The starting design is a 120-residue nanobody that lays all three of its binding loops, plus a little framework, against ferrous iron transport protein A from a Flavobacteriaceae bacterium. Every structure and binding outcome here is a computational prediction, not a measurement.

Target: MKKLSQLKVGERATIASFEEDAVPVKLLELGCLPGNQIVLHSIAPLKDPICVELEGSQIAIRRETAVRIFVETV

Starting nanobody, numbered sequentially rather than by an antibody scheme: QVQLQESGGGLVQPGGSLRLSCAASGSFSSIYYRGWYRQDPGKGRELVALILGDGMRKYAGSVKGRFTISRDNAKNTVYLEMSSLKPEDTAVYYCNAKVRLLDGSREEFWGQGTQVTVSS

Predicted complex (target, then binder):
């Protein structure tokens, strides 16, 4: 179990859990939910935000959110 | 392998209340989340409410304070209590679940949808 912020580019993981109020409703709608796969696509300069692939979409996630999302790697 | 059946939709006056139910049947080992989405014609599905496996509940801002999600694990049923309904709440409501199946695969299931119409 690691934080989403700890993934390396190209790494695939399954969302396991997140802290209460960590994930905005907009990200929940895009599929940032337990049981869904997430792939780290790229990391912006200064390591914030990260760009992930989630349910077929590429989405930017702020580091402050990513450190509160827990994932399981394959 | 899993079927979701919604009920409780209908026509209601503004300010009224409805209770939606979603019963799950079939074989699965665990549930990652269950919830409700709604859809207007020509738009994608919008999240309404979720309840996660650990009991955490989430609501869209547009419904917070008016809608309540709950579950009855003994009946494999999730509910959406809707109050202070507005014409903007008119939509087809779909229940949804993400589950781990008995073979370990992770699958998402959707109900057939139930119409909620709020009009004077």
């Amino acid at each position: 179990m690691k934080k989403l912020s700890q993934l390396k580019v190209g790494e695939r993981a399954t969302i396991a859990s997140f802290e209460e109020d960590a994930v905005p409703v907009k990200l929940l709608e895009l599929g940032c939910l337990p049981g869904n796969q997430i792939v780290l696509h790229s990391i912006a300069p200064l390591k914030d935000p990260i760009c992930v692939e989630l349910e077929g979409s590429q989405i930017a996630i702020r580091r402050e959110t990513a450190v509160r999302i827990f994932v399981e790697t394959v | 392998q899993v079927q979701l059946q919604e009920s409780g939709g209908g026509l209601v006056q503004p300010g009224g209340s409805l209770r939606l139910s979603c019963a799950a049947s079939g074989s699965f080992s665990s549930i990652y989340y269950r919830g409700w989405y709604r859809q207007d014609p020509g738009k994608g599905r919008e999240l309404v409410a979720l309840i996660l496996g650990d009991g955490m509940r989430k609501y869209a801002g547009s419904v917070k304070g008016r809608f309540t999600i709950s579950r009855d694990n003994a009946k494999n049923t999730v509910y959406l209590e809707m109050s202070s309904l507005k014409p903007e709440d008119t939509a087809v409501y779909y229940c949804n679940a993400k589950v781990r199946l008995l073979d370990g695969s992770r699958e998402e299931f959707w109900g057939q949808g139930t119409q909620v119409t709020v009009s004077s």

The binder's CDR1 and CDR2 loops cover a mostly nonpolar patch formed by target Phe18, Leu28, Leu33 and Pro34. CDR3 meets a more polar area around target Thr14, Gly35, Asn36 and Glu55. Each step mutates the baseline, meaning the best nanobody so far.

Step 1 pairs Tyr32→Arg with Arg106→Phe. The tyrosine rests on target Pro34 and Gly35, while the arginine hydrogen-bonds to target Thr14 and the Gly35 backbone. Would this variant outcompete the baseline?

Prediction: No, it would plausibly lose badly. No reliable binding pose emerges. Losing either the ring at 32 or the hydrogen bonds at 106 could be responsible.

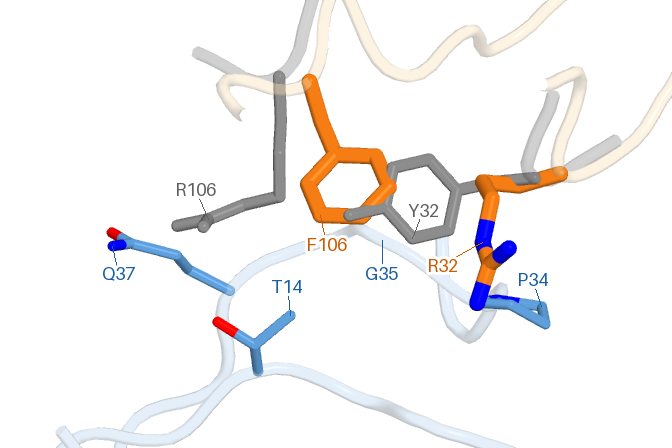
Tyr32→Arg and Arg106→Phe near target Thr14, Pro34 and Gly35, with old side chains gray, new ones orange and target residues blue. Throughout, dashed lines are the polar contacts of just the one model drawn; some don't hold up in repeat predictions, and the text doesn't count them.

Binder Leu52 touches target Phe18 and Pro34, and binder Lys58 forms a salt bridge with target Asp21 while leaning on Leu28. Which way, if any, would Leu52→Ala with Lys58→Leu move binding?

Prediction: Sharply downward. The nanobody's placement becomes uncertain, perhaps because nonpolar bulk and a charge pair disappear together.

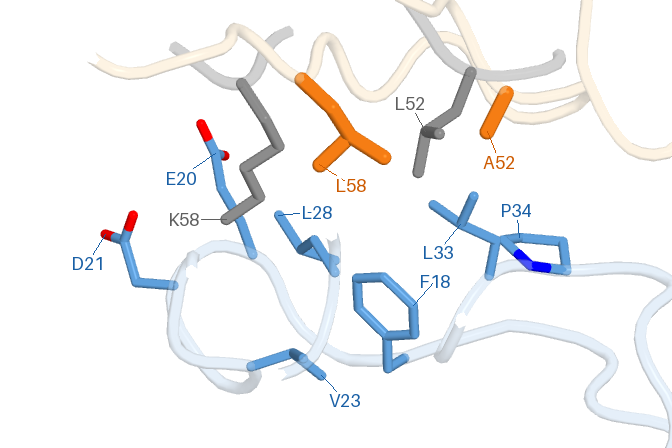
Leu52→Ala and Lys58→Leu near target Phe18, Asp21, Leu28 and Pro34.

Step 3 combines Tyr33→Val, replacing a ring that lies on target Leu33 and Pro34, with Lys58→Arg at the salt bridge. Is this a poorer binder than the baseline?

Prediction: Yes, far poorer, with no dependable pose. Arginine keeps the positive charge, so suspicion falls on the missing ring, though the mutations aren't separated.

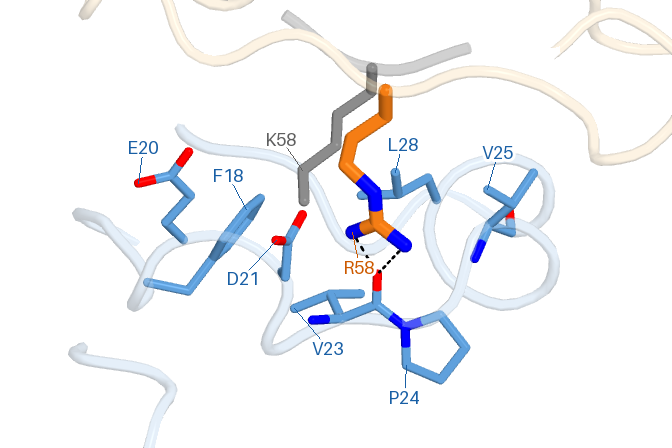
Lys58→Arg near target Asp21 and Leu28.

Binder Met56 lies against target Phe18 and Glu20, near the Lys58 salt bridge. Would Met56→His with Lys58→Asp beat the baseline?

Prediction: No, it would likely fall far behind, and its pose is unresolved. Aspartate may be repelled by target Asp21, and histidine may suit the phenyl ring less well than flexible methionine.

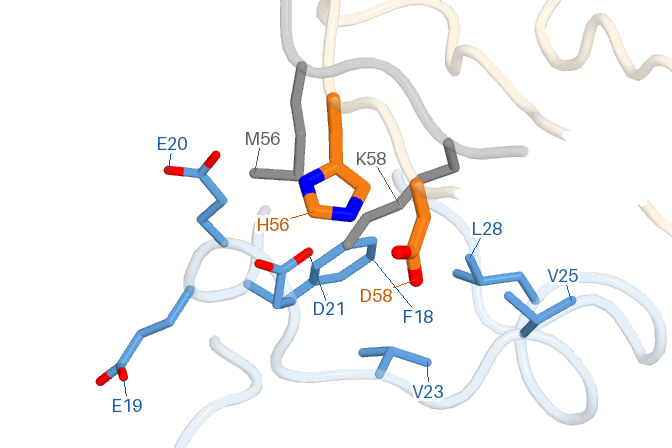
Met56→His and Lys58→Asp near target Phe18, Glu20 and Asp21.

Binder Tyr33 and Leu50 both touch target Leu33. In what direction, if any, would Tyr33→Phe with Leu50→Thr move binding?

Prediction: Steeply downward. There is no trustworthy pose to inspect. Removing the tyrosine hydroxyl could matter, as could putting polar threonine against a leucine.

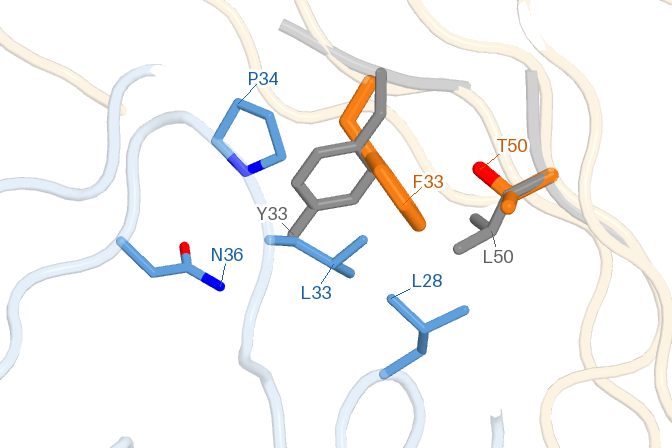
Tyr33→Phe and Leu50→Thr laid onto the baseline's pose, near target Leu28, Leu33, Pro34 and Asn36.

Step 6 brings Lys58→Met and Glu108→Lys. The old lysine pairs with target Asp21, and the old glutamate sits near the like charge of target Glu55. Is this variant a poorer binder?

Prediction: No, a better one, and it becomes the baseline. Met58 gives up the salt bridge but touches target Phe18 as well as Leu28, while Lys108 forms a new bridge with target Glu55. Extra nonpolar contact and turning repulsion into attraction may both contribute.

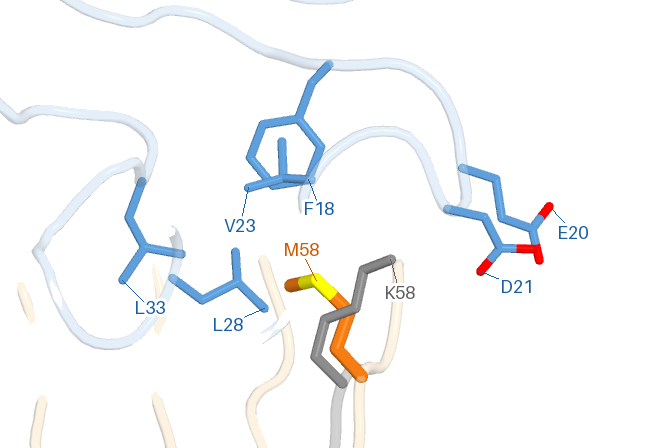
Lys58→Met near target Phe18, Asp21 and Leu28.

In this baseline, binder Lys98 hydrogen-bonds to target Asn36, and binder Arg106 touches target Thr14 and bonds to the Gly35 backbone. Would Lys98→Tyr with Arg106→Asn outcompete it?

Prediction: No, it would plausibly lose by a wide margin. Tyr98 rests on target Gly35, which Asn106 only grazes. The loss of both hydrogen bonds is a likely cause.

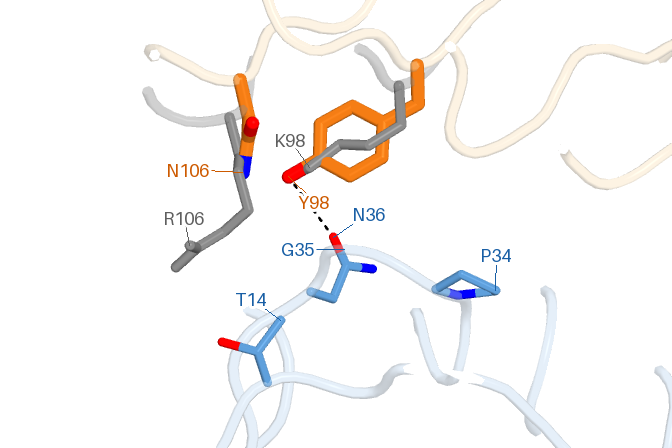
Lys98→Tyr and Arg106→Asn near target Thr14, Gly35 and Asn36.

Step 8 makes Met56→Tyr alone, where methionine contacts target Phe18 and Glu20. How, if at all, would binding shift?

Prediction: Far downward. Tyrosine still touches target Glu20 and adds hydrogen bonds to Asp21, including its backbone, but leaves Phe18. The new polar contacts apparently cannot replace that nonpolar fit.

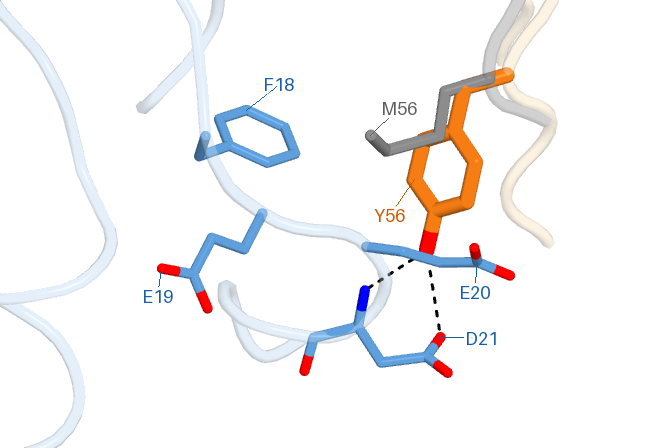
Met56→Tyr near target Phe18, Glu20 and Asp21.

Binder Leu52 spans target Phe18 and Pro34, while binder Arg106 reaches target Thr14 and Gly35. Does Leu52→Met with Arg106→Ser make a poorer binder?

Prediction: Yes, a poorer one. Met52 adds target Leu33 and binder Lys98 gains contact with target Gly35, but serine hardly reaches that glycine and loses the bond to it. A backbone hydrogen bond from binder Leu47 to target Glu29 also goes. These losses may outweigh the added packing.

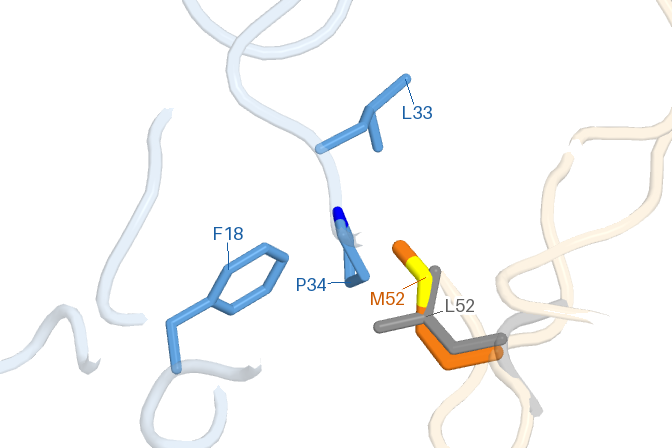
Leu52→Met near target Phe18, Leu33 and Pro34.

Binder Tyr32 covers target Pro34 and Gly35, whereas binder Arg34 has no lasting target contact. Would Tyr32→Phe with Arg34→Thr outcompete the baseline?

Prediction: Yes, plausibly, and both mutations carry forward. Phe32 keeps the same partners, so the hydroxyl looks dispensable. Thr34 makes no steady contact either, and binder Leu50 now reaches target Leu28. The contacts don't clearly explain the gain.

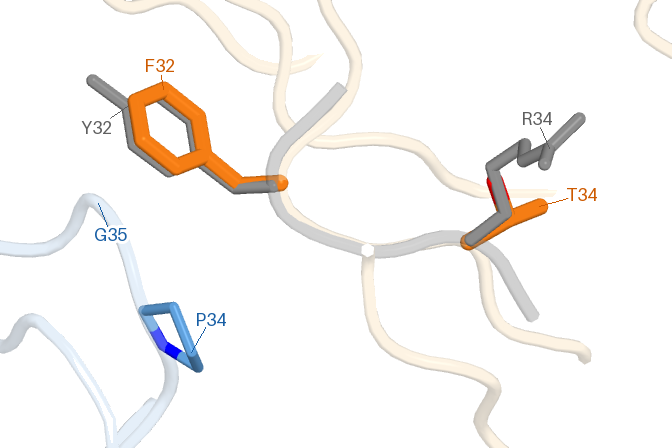
Tyr32→Phe and Arg34→Thr, shown with target Pro34 and Gly35.

Step 11 makes Leu50→Val, shortening a side chain that touches target Leu28 and Leu33. Which way, if any, would binding move?

Prediction: Upward, giving a new baseline. Val50 retains only target Leu33. A compact nonpolar residue may let its neighbors settle more comfortably, though the contacts alone don't show why.

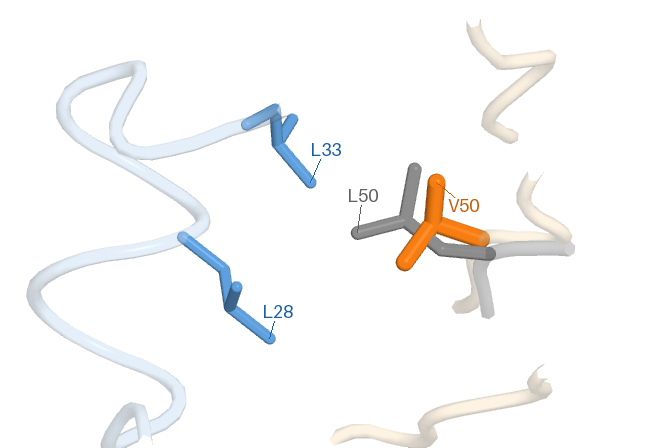
Leu50→Val near target Leu28 and Leu33.

Binder Arg106 now hydrogen-bonds to both target Thr14 and the Gly35 backbone. Is the Arg106→Asn variant a poorer binder?

Prediction: No, roughly equivalent, and the baseline keeps arginine. Asparagine loses target Thr14 but holds the Gly35 bond, while binder Lys98 gains packing against target Asn36. Thr14 therefore seems optional, and Lys98→Tyr looks the likelier culprit in step 7, although that baseline differs.

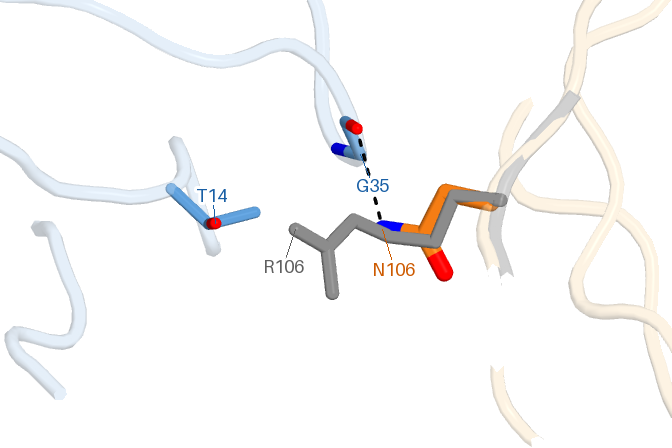
Arg106→Asn near target Thr14 and Gly35.

Step 13 pairs Leu52→Val, over target Phe18 and Pro34, with Arg106→Leu, at the bonds to target Thr14 and Gly35. Would it beat the baseline?

Prediction: No, it would probably lose. Val52 touches only target Pro34, and Leu106 meets target Gly35 with a side chain that cannot hydrogen-bond. Either shortfall could account for the drop.

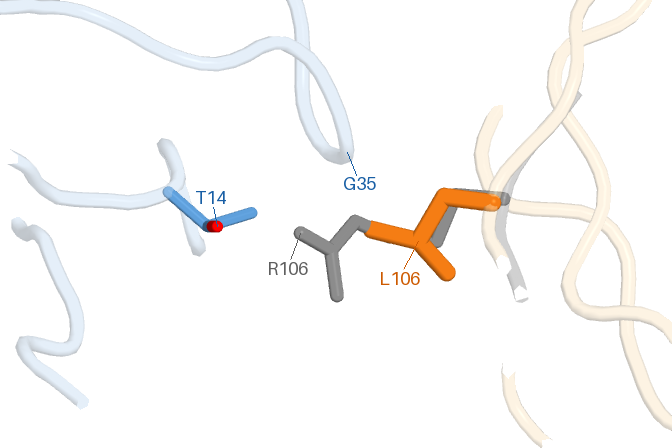
Arg106→Leu near target Thr14 and Gly35.

Binder Tyr33 lies on target Leu33 and Pro34 and, in this baseline, hydrogen-bonds to Asn36. Binder Arg106 still holds target Thr14 and Gly35. Where would Tyr33→Arg with Arg106→Lys take binding?

Prediction: A long way down. Arg33 keeps target Leu33 and Asn36, but trades packing against Pro34 for a bond to its backbone. Lys106 touches only target Thr14, and binder Leu47 loses its bond to target Glu29. Positive charge seems a poor substitute for shape here.

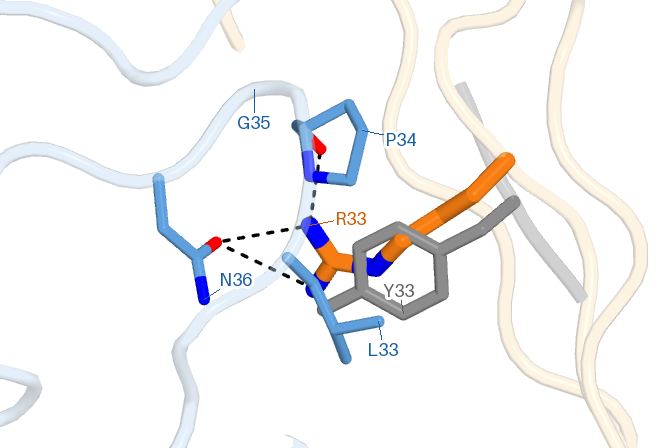
Tyr33→Arg near target Leu33, Pro34 and Asn36.

Step 15 makes Tyr33→Phe alone, removing just the hydroxyl from the residue that meets target Leu33, Pro34 and Asn36. Is the result a poorer binder?

Prediction: Yes, much poorer, with no convincing pose. The hydroxyl appears crucial, probably through its bond to target Asn36. This mutation might also be enough to explain step 5.

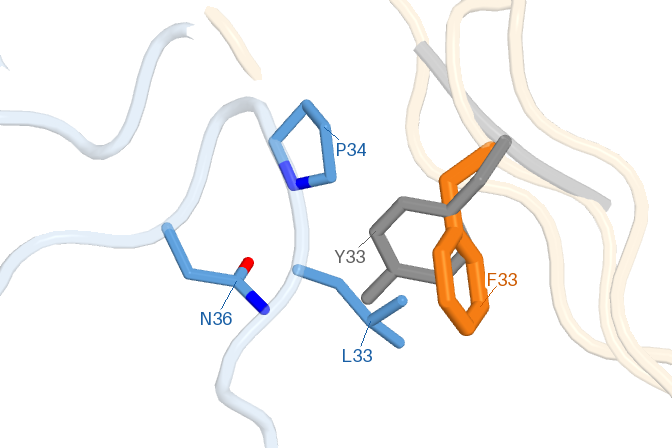
Tyr33→Phe laid onto the baseline's pose, near target Leu33, Pro34 and Asn36.

Tyr33→Gln replaces that same ring and hydroxyl with a flexible amide. Would this variant outcompete the baseline?

Prediction: No, it would plausibly lose heavily, and it finds no settled placement. Glutamine can hydrogen-bond, but presumably lacks the reach and flat surface that tyrosine supplies together.

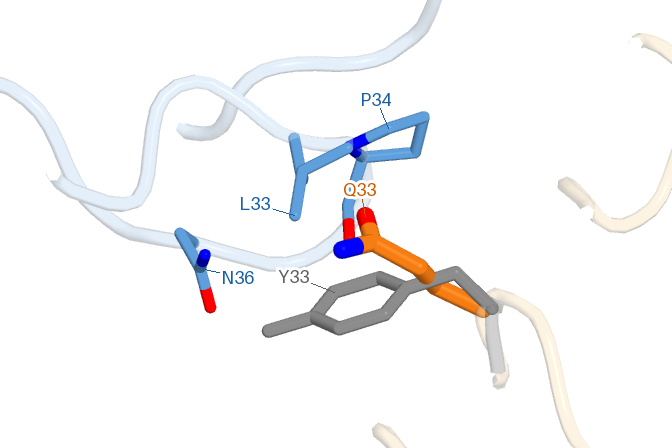
Tyr33→Gln laid onto the baseline's pose, near target Leu33, Pro34 and Asn36.

Step 17 joins Leu52→Trp, where leucine meets target Phe18 and Pro34, to Arg106→Asn, where arginine meets target Thr14 and Gly35. In what direction, if any, would binding move?

Prediction: Strongly downward, leaving the pose uncertain. Since Arg106→Asn alone is about neutral on this baseline, tryptophan is the likely cause, probably through crowding.

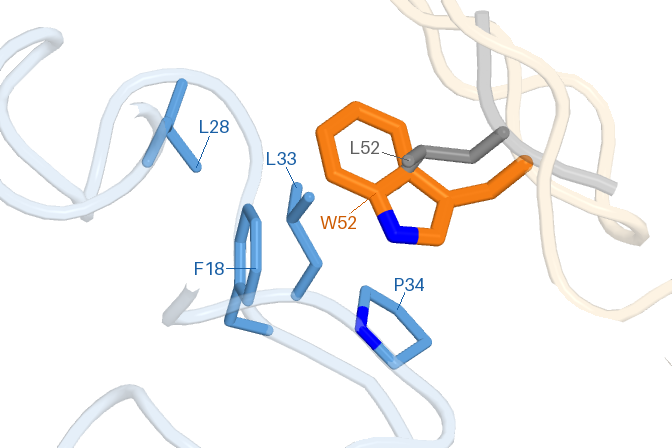
Leu52→Trp near target Phe18, Leu33 and Pro34.

Binder Phe32 rests on target Pro34 and Gly35, and binder Leu52 on target Phe18 and Pro34. Does Phe32→Leu with Leu52→Ile give a poorer binder?

Prediction: Yes, a poorer one. Ile52 keeps its partners and adds target Leu33, but Leu32 only skims the surface. Binder Arg106 also loses target Thr14 and its Gly35 bond. The ring at 32 may support those contacts, though isoleucine could share the blame.

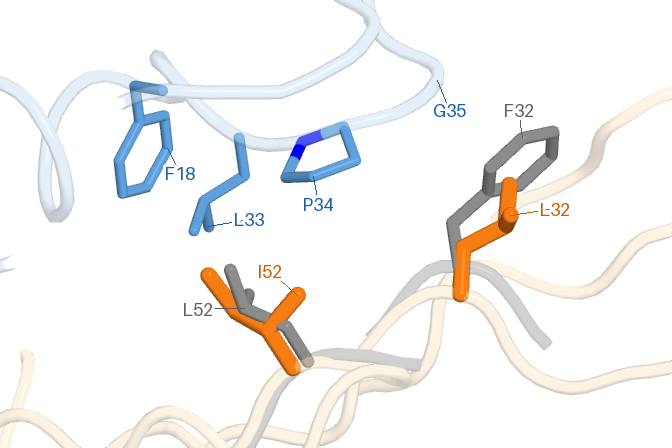
Phe32→Leu and Leu52→Ile near target Phe18, Leu33, Pro34 and Gly35.

The best design overall comes from step 11 and carries Tyr32→Phe, Arg34→Thr, Leu50→Val, Lys58→Met and Glu108→Lys. It is predicted to bind far better than the start, with a confidently modeled interface.

Final nanobody: QVQLQESGGGLVQPGGSLRLSCAASGSFSSIFYTGWYRQDPGKGRELVAVILGDGMRMYAGSVKGRFTISRDNAKNTVYLEMSSLKPEDTAVYYCNAKVRLLDGSREKFWGQGTQVTVSS

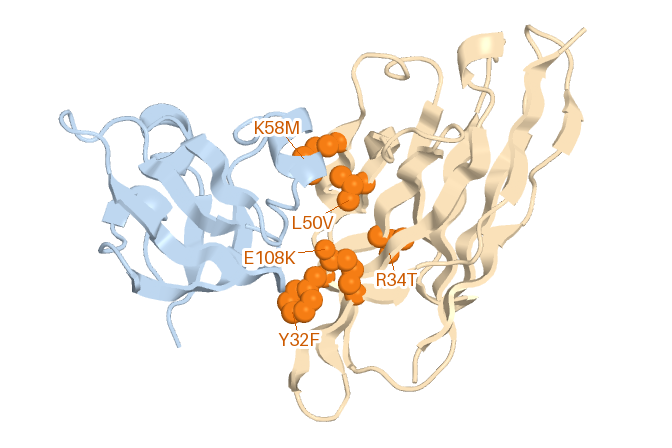
The final complex, with the target pale blue, the binder pale orange and side chains that differ from the start as orange spheres.

What does this target want from a binder? Over its nonpolar patch, the predictions favor hydrophobic side chains of moderate size: Val50, Leu52, Met56 and Met58, with framework Leu47 against target Leu28 and Glu29. Around target Pro34 they favor two rings. Phenylalanine serves at binder position 32, but position 33 favors tyrosine, hydroxyl included.

In CDR3, the predictions favor hydrogen-bond donors and complementary charge: Lys98 for target Asn36, arginine or asparagine at 106 for the target's Gly35 backbone, and Lys108 opposite target Glu55. They argue against replacing Tyr33 or putting bulky rings at 52 or 56. More tentatively, since the evidence comes from paired mutations, they also disfavor shrinking Leu52, giving up the Gly35 bond, and placing acidic side chains beside target Asp21 or Glu55.